# Design review: a nanobody against a Rhodospirillaceae anti-sigma factor antagonist

Target, the anti-sigma factor antagonist from Rhodospirillaceae bacterium: MEMNLEEVGSISRFILNGKLDAKGAEQIELRFTAAVSGRTKVAIDLAAVDYISSIGIRILVVAGKTVARRGGKLVMFSASETVAKILMAAGVTDFLPLLEDWAAASQSFA

Starting nanobody, numbered sequentially: EVQLVESGGGLVQAGGSLRLSCVASGILTDDTLLAWYRQPPGNERDWVATIVEDLTLYADSVKGRFTVSRDNAKNTLYLQMNSLEPEDTATYYCWDFDENIWGQGTLVTVSS

Co-folded model of the target and the binder:
Amino acid sequence: MEMNLEEVGSISRFILNGKLDAKGAEQIELRFTAAVSGRTKVAIDLAAVDYISSIGIRILVVAGKTVARRGGKLVMFSASETVAKILMAAGVTDFLPLLEDWAAASQSFA
Amino acid sequence: EVQLVESGGGLVQAGGSLRLSCVASGILTDDTLLAWYRQPPGNERDWVATIVEDLTLYADSVKGRFTVSRDNAKNTLYLQMNSLEPEDTATYYCWDFDENIWGQGTLVTVSS
């Protein structure tokens, strides 16, 4: 699991690549949590994410709650069908918006 | 092999409370993602609540009224349901995300 941060205007785009399973989460969690801290417009790019486990779900939801406590918003976008179904089944999409693509994600902060 | 068994359902008047239990035959850990779903009569299963570690999520329709919790020492997941409404009438199921295992369900009927 790899993570890259790209600032696009006022929006922080977190680009995830690989499997956000127990091992993937361990590899990025400290960097991800630290980078999300203090940001209010966070977009998680899931286009290169193959799978999300229970621990991966926890990391995303905790980040979403952290951003929301600051009055901000965390959205996800470009999930595969498999990843989208995982997120919906666990109830995450009722809390964190899952959007079609970057255009929709960037517009959600307008 | 993990099996899940729900209990605690029954008939209750609107405004009442019930506590549902889901007992796992295997060992539950904090990393286990567990959820409650419900299936109203003639409808599909709807997500109700999720718990993983100390993180909890709730459907908007139950926020503030329902509380999910677990006791790993007893291998048990709970759903405390307060201020029940007739629309809460459903068969309630617990679900283990990682094993993709469902319980058999417990019926809750809320009368007006």

All structures and binding outcomes here were computed, not measured.

1. If tested, p.Val52Ile/p.Phe97Leu was expected to come out ahead of the starting design. In CDR2, the longer Ile52 kept valine's contact with target Arg58 and also reached target Ser54. In CDR3, Leu97 only grazed a surface that phenylalanine had packed against, including target Ile57 and Ile86. Binder Leu33 gained a backbone hydrogen bond to target Ser54. Neither mutation could be credited alone, and the pair became the current lead.

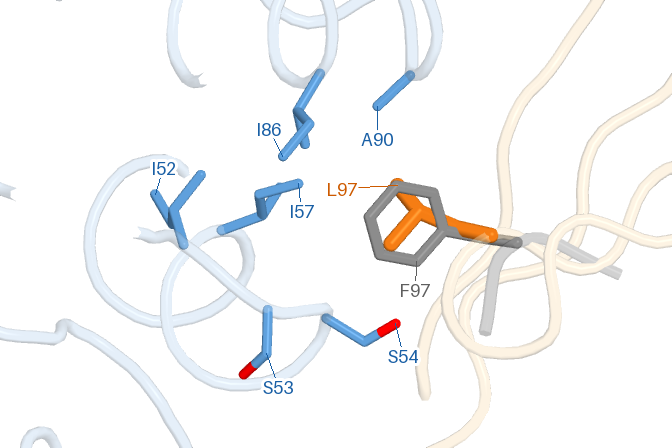
p.Phe97Leu near target Ser54, Ile57, Ile86 and Ala90, with the old side chain gray, the new one orange and target residues blue. Throughout, dashed lines are the polar contacts of just the one model drawn; only those that persist from model to model count as bonds in the text.

2. Under p.Thr50Val/p.Leu97Arg/p.Asp98Arg, predicted binding was severely impaired. The mutant could not be placed reliably on the target. Valine lacked the hydroxyl with which CDR2 Thr50 had bonded to the backbone of target Ala90. The CDR3 arginines put bulky positive charges where Leu97 had faced a largely nonpolar patch and Asp98 had hydrogen-bonded to target Ser54. Any of these could have been responsible.

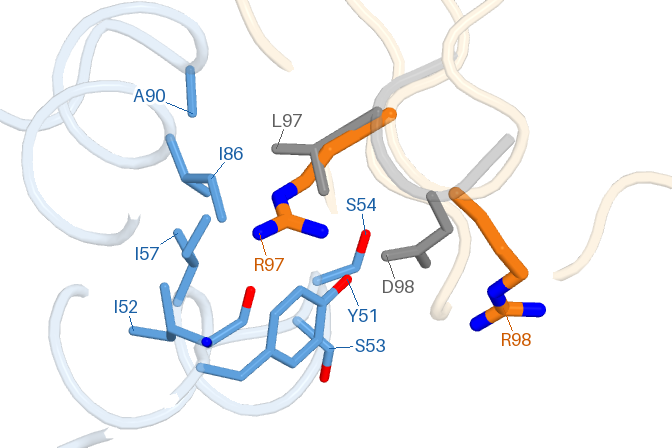
p.Leu97Arg/p.Asp98Arg laid onto the lead's pose, near target Ser54, Ile57 and Ile86.

3. Modeling suggested that, with p.Glu53Gly/p.Leu97Ala/p.Asp98Asn, the binder lost affinity. Gly53 gave up a CDR2 salt bridge to target Arg58, Ala97 lost leucine's light contacts, and Asn98 merely brushed target Ser54 where aspartate had made hydrogen bonds. This mutant alone could not show which loss mattered.

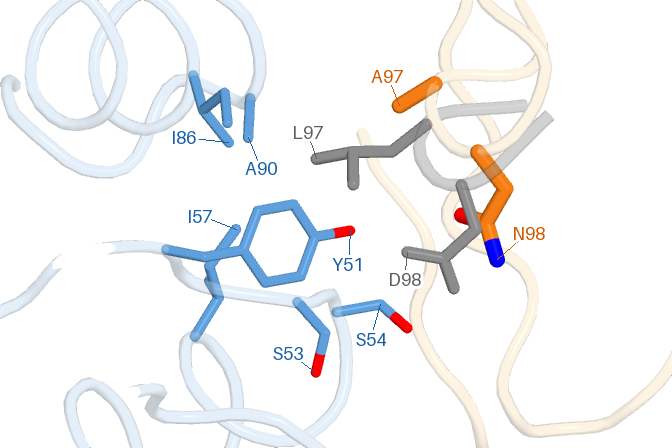
p.Leu97Ala/p.Asp98Asn near target Ser54, Ile57, Ile86 and Ala90.

4. The model suggested that p.Thr32Asn/p.Leu55Val/p.Asp98Asn left affinity higher than before. In CDR2, Leu55 had rested on target Val62 and Lys65, whereas the shorter Val55 lay against Arg58 and Val61 of the same helix. Asn32 in CDR1 made no lasting contact, and Asn98 only skimmed target Ser54. Binder Ile52 also reached target Ile57, and the backbone bond to target Ser54 passed from binder Leu33 to Asp31. A closer fit to the helix may have helped, and all three mutations entered the current lead.

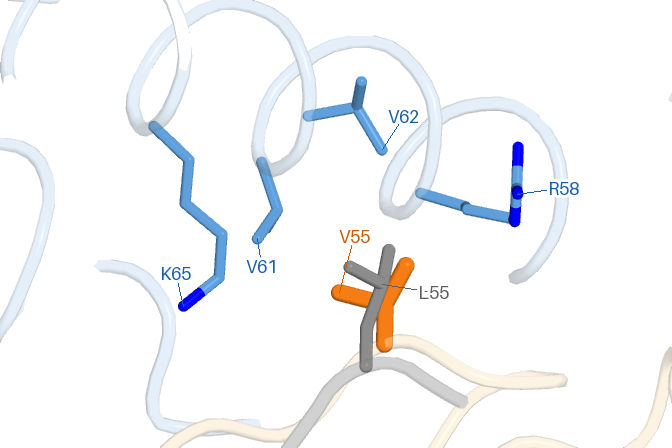
p.Leu55Val near target Arg58, Val61, Val62 and Lys65.

5. In a test, p.Leu97Ile was expected to come out about level with the current lead. The side chain traded packing on target Ile86 for target Ala89 and Ala90, while other contacts came and went. This patch seemed to accept either aliphatic shape. Leu97 was kept.

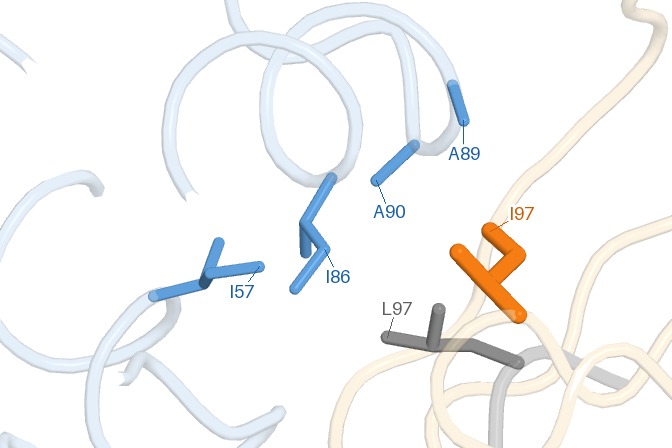
p.Leu97Ile near target Ile57, Ile86, Ala89 and Ala90.

6. With p.Leu33Val/p.Leu57Ser, computed binding was badly impaired. In CDR1, Val33 retained target Ser54 but fell short of target Ile57 and Ala90. In CDR2, Ser57 exchanged leucine's packing on target Val61, Val92 and Phe95 for a hydrogen bond to the target Gly91 backbone and contact with target Asp94. New salt bridges to target Arg58 and Lys65 apparently could not replace the hydrophobic contacts lost at both sites.

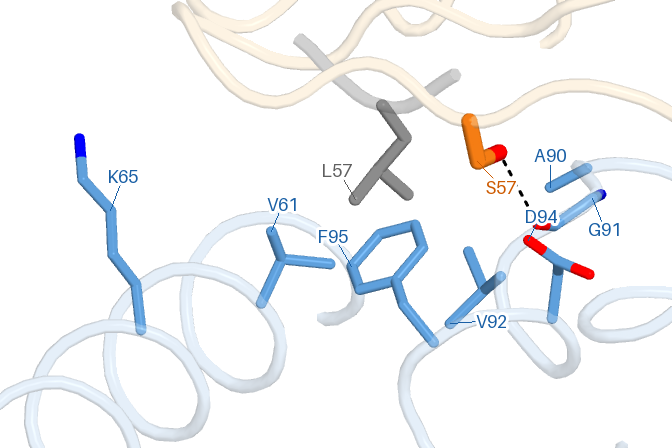
p.Leu57Ser near target Val61, Gly91, Val92, Asp94 and Phe95.

7. Modeling indicated that the binder gained affinity upon p.Glu53Gly. Glu53 had packed and formed a salt bridge with target Arg58, and glycine made no stable contact, so the contacts did not explain the gain. Glycine may have relaxed the CDR2 turn. The mutation joined the current lead. With both Gly53 and Asn98 now present in improved designs, Ala97 became the likeliest liability in mutant 3, although the backgrounds differed.

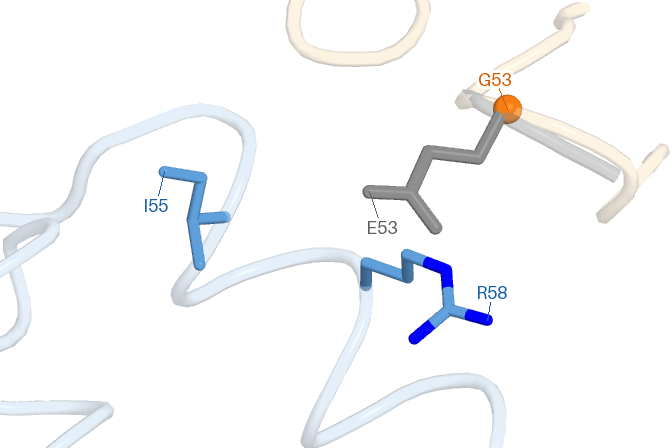
p.Glu53Gly near target Ile55 and Arg58.

8. According to the model, p.Ile52Ser left affinity far lower than before. Isoleucine had packed against target Ser54, Ile57 and Arg58. Serine still touched target Ile57 and hydrogen-bonded to the other two, while the binder's CDR1 contacts rearranged. The new bonds, which would compete with water, were probably a poor exchange for nonpolar bulk against the helix.

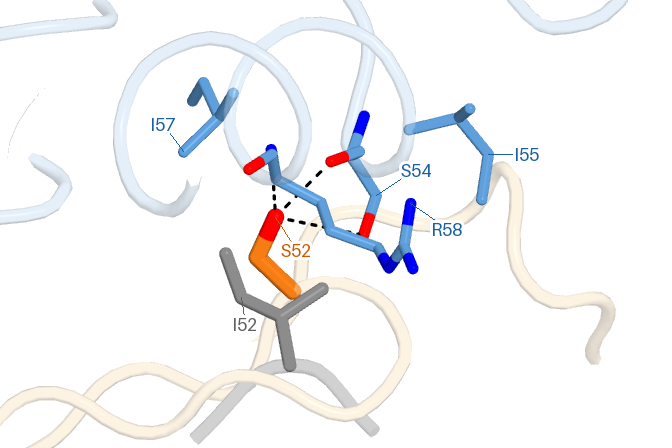
p.Ile52Ser near target Ser54, Ile57 and Arg58.

9. If tested, p.Leu33Glu/p.Val55Leu was expected to fall far behind the current lead. No dependable pose emerged. Leu33 had covered target Ile57 and Ala90, and Val55 had lain on target Arg58 and Val61. Since earlier leads had accommodated Leu55, a carboxylate facing Leu33's nonpolar partners was the likelier cause.

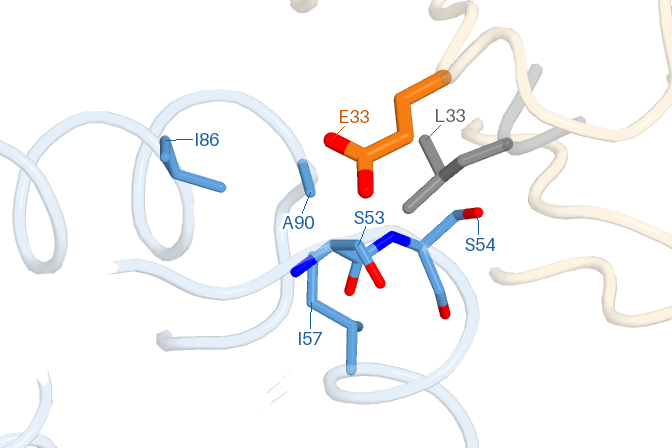
p.Leu33Glu near target Ser54, Ile57, Ile86 and Ala90.

10. Under p.Leu57Glu, modeled binding was greatly impaired. Glutamate formed a salt bridge with target Lys65 and still touched target Phe95, but lost target Val61 and Val92. As a single change, it supported the inference that covering this hydrophobic cluster was worth more than pairing with the neighboring charge.

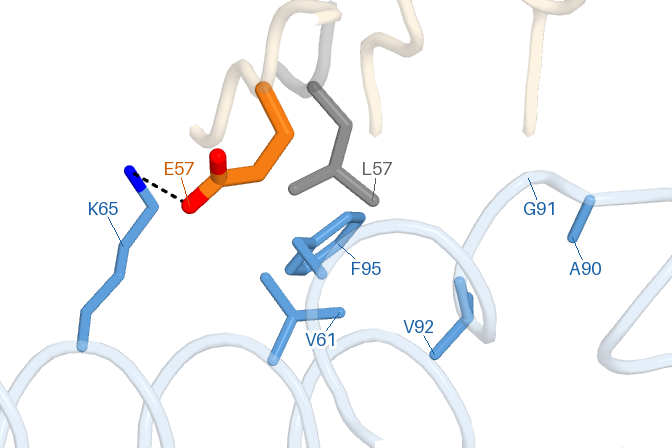
p.Leu57Glu near target Val61, Lys65, Val92 and Phe95.

11. Modeling suggested that, on p.Leu57Ile/p.Trp95Tyr, the binder lost affinity. Binder Ile57, branching closer to the backbone, kept target Val92 and Phe95 but missed Val61. At the base of CDR3, Tyr95 did not maintain tryptophan's packing on target Ala89. Binder Leu97 picked up that contact, but Asn98 lost the hydrogen bond to target Ser54 that it made in the lead. Both substitutions were conservative, and either could have cost fit.

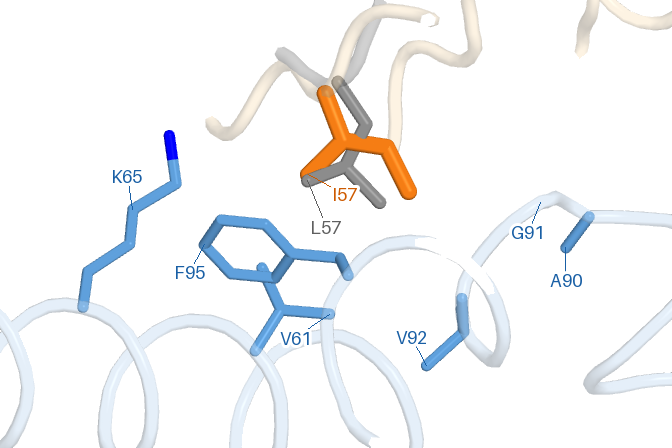
p.Leu57Ile near target Val61, Val92 and Phe95.

12. The model put affinity with p.Asn98Ser lower than before. Asparagine's hydrogen bond to target Ser54 gave way to a glancing contact. Serine was polar too, but probably too short to hold the bond.

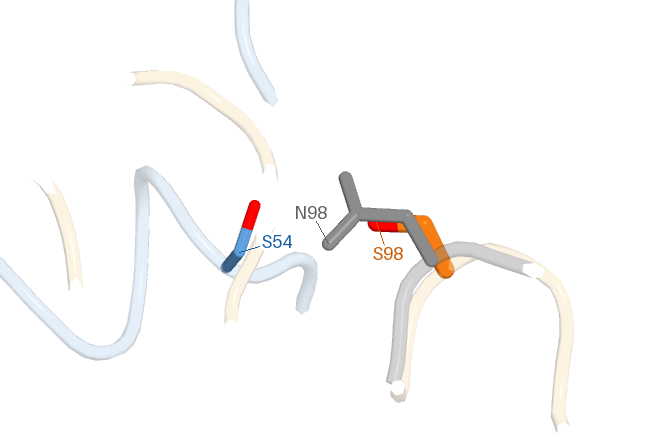
p.Asn98Ser beside target Ser54.

13. On testing, p.Trp95Leu was expected to come out behind the current lead. Leucine did not keep tryptophan's contact with target Ala89. Binder Leu97 shifted from target Ile86 to Ala89 and Ala90, and binder Thr56 and Asn98 lost hydrogen bonds to the target. The large indole seemed both to supply packing and to position the rest of CDR3.

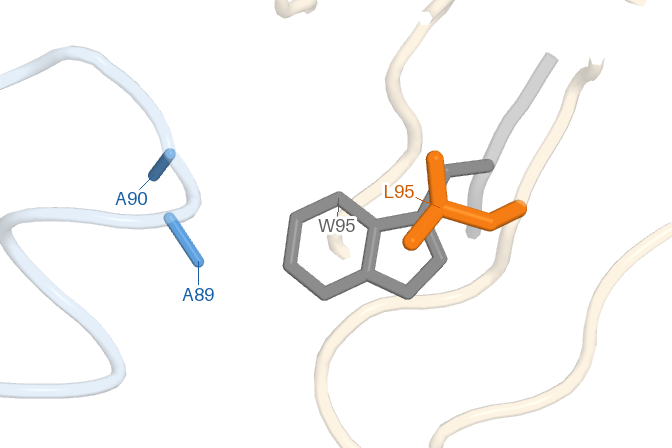
p.Trp95Leu near target Ala89 and Ala90.

14. With p.Ile52Asp/p.Leu57Trp/p.Trp95Val, predicted binding was impaired, and the nanobody adopted a different pose. Asp52 left isoleucine's site around target Ser54, Ile57 and Arg58 to form a salt bridge with target Lys65. Trp57 lay on target Lys65, Ala68 and Phe95, away from Val61 and Val92, and binder Val95 lost target Ala89. Because the whole binder moved, these contacts said little about any one mutation.

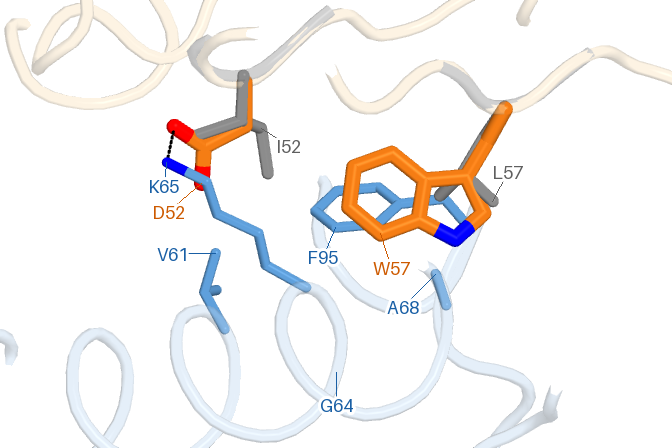
p.Ile52Asp/p.Leu57Trp near target Val61, Lys65, Ala68 and Phe95, with the lead laid onto the mutant's pose.

15. Modeling indicated that, upon p.Leu33Lys, the binder lost much of its affinity. Leucine had packed on target Ile57 and Ala90, and with lysine there was no trustworthy pose. Together with mutant 9, this suggested that the site resisted charge of either sign.

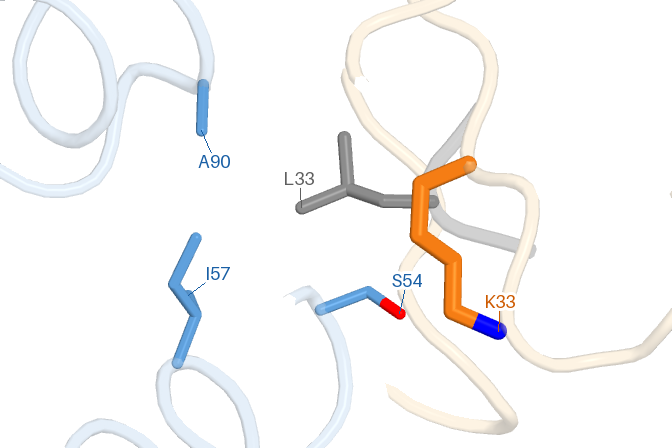
p.Leu33Lys near target Ser54, Ile57 and Ala90.

16. The model suggested that p.Leu57Ile/p.Trp95Asp left affinity far lower than before. Of leucine's partners, binder Ile57 kept only target Val92. Asp95 lost the packing on target Ala89, and Asn98 lost its bond to target Ser54. Mutant 11 differed only in having tyrosine at binder position 95 and suffered less, so a small, charged residue appeared especially unsuitable there.

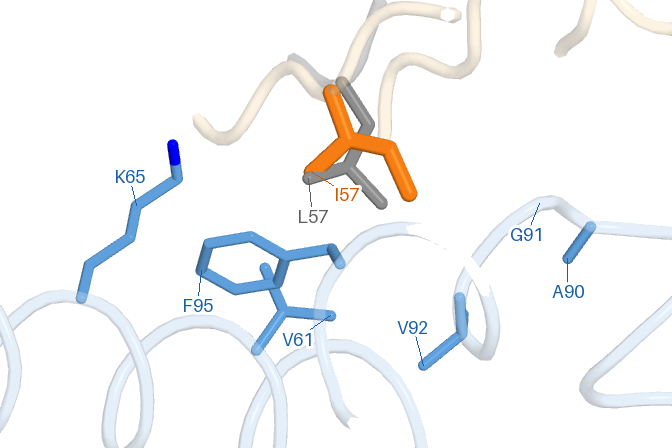
p.Leu57Ile near target Val61, Gly91, Val92 and Phe95.

The best design was mutant 7, carrying p.Thr32Asn/p.Val52Ile/p.Glu53Gly/p.Leu55Val/p.Phe97Leu/p.Asp98Asn. It had a confidently modeled interface and was predicted to bind far better than the starting nanobody.

Final sequence: EVQLVESGGGLVQAGGSLRLSCVASGILTDDNLLAWYRQPPGNERDWVATIIGDVTLYADSVKGRFTVSRDNAKNTLYLQMNSLEPEDTATYYCWDLNENIWGQGTLVTVSS

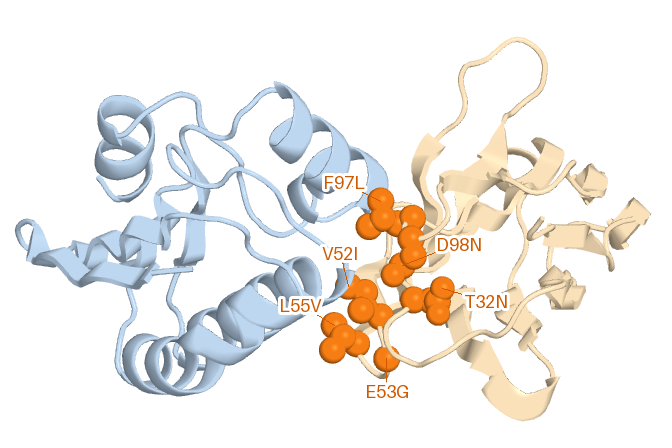
The final complex, with the target pale blue, the binder pale orange and side chains that differ from the start as orange spheres.

The predictions favored well-fitted hydrophobic side chains across the target's helices. Binder Leu33 covered target Ile57 and Ala90, and binder Ile52 lay along target Ser54, Ile57 and Arg58. Binder Leu57 spanned target Val61, Val92 and Phe95, and the large binder Trp95 reached target Ala89. Binder position 97 accepted leucine or isoleucine. Binder Val55 sat on target Arg58 and Val61, though its benefit was never isolated.

Among polar choices, the predictions preferred asparagine to serine at binder position 98, facing target Ser54, and glycine to glutamate at binder position 53. Framework Tyr37 and CDR2 Thr50 bonded to the backbone of target Ala89 and Ala90, framework Trp47 packed around target Gly91, and binder Asp54 paired with target Arg58, but none was varied alone.

The predictions disfavored charge at binder positions 33, 57 and 95, serine at 52, and anything smaller than tryptophan at 95. Above all, they weighed against trading hydrophobic packing for new hydrogen bonds or salt bridges.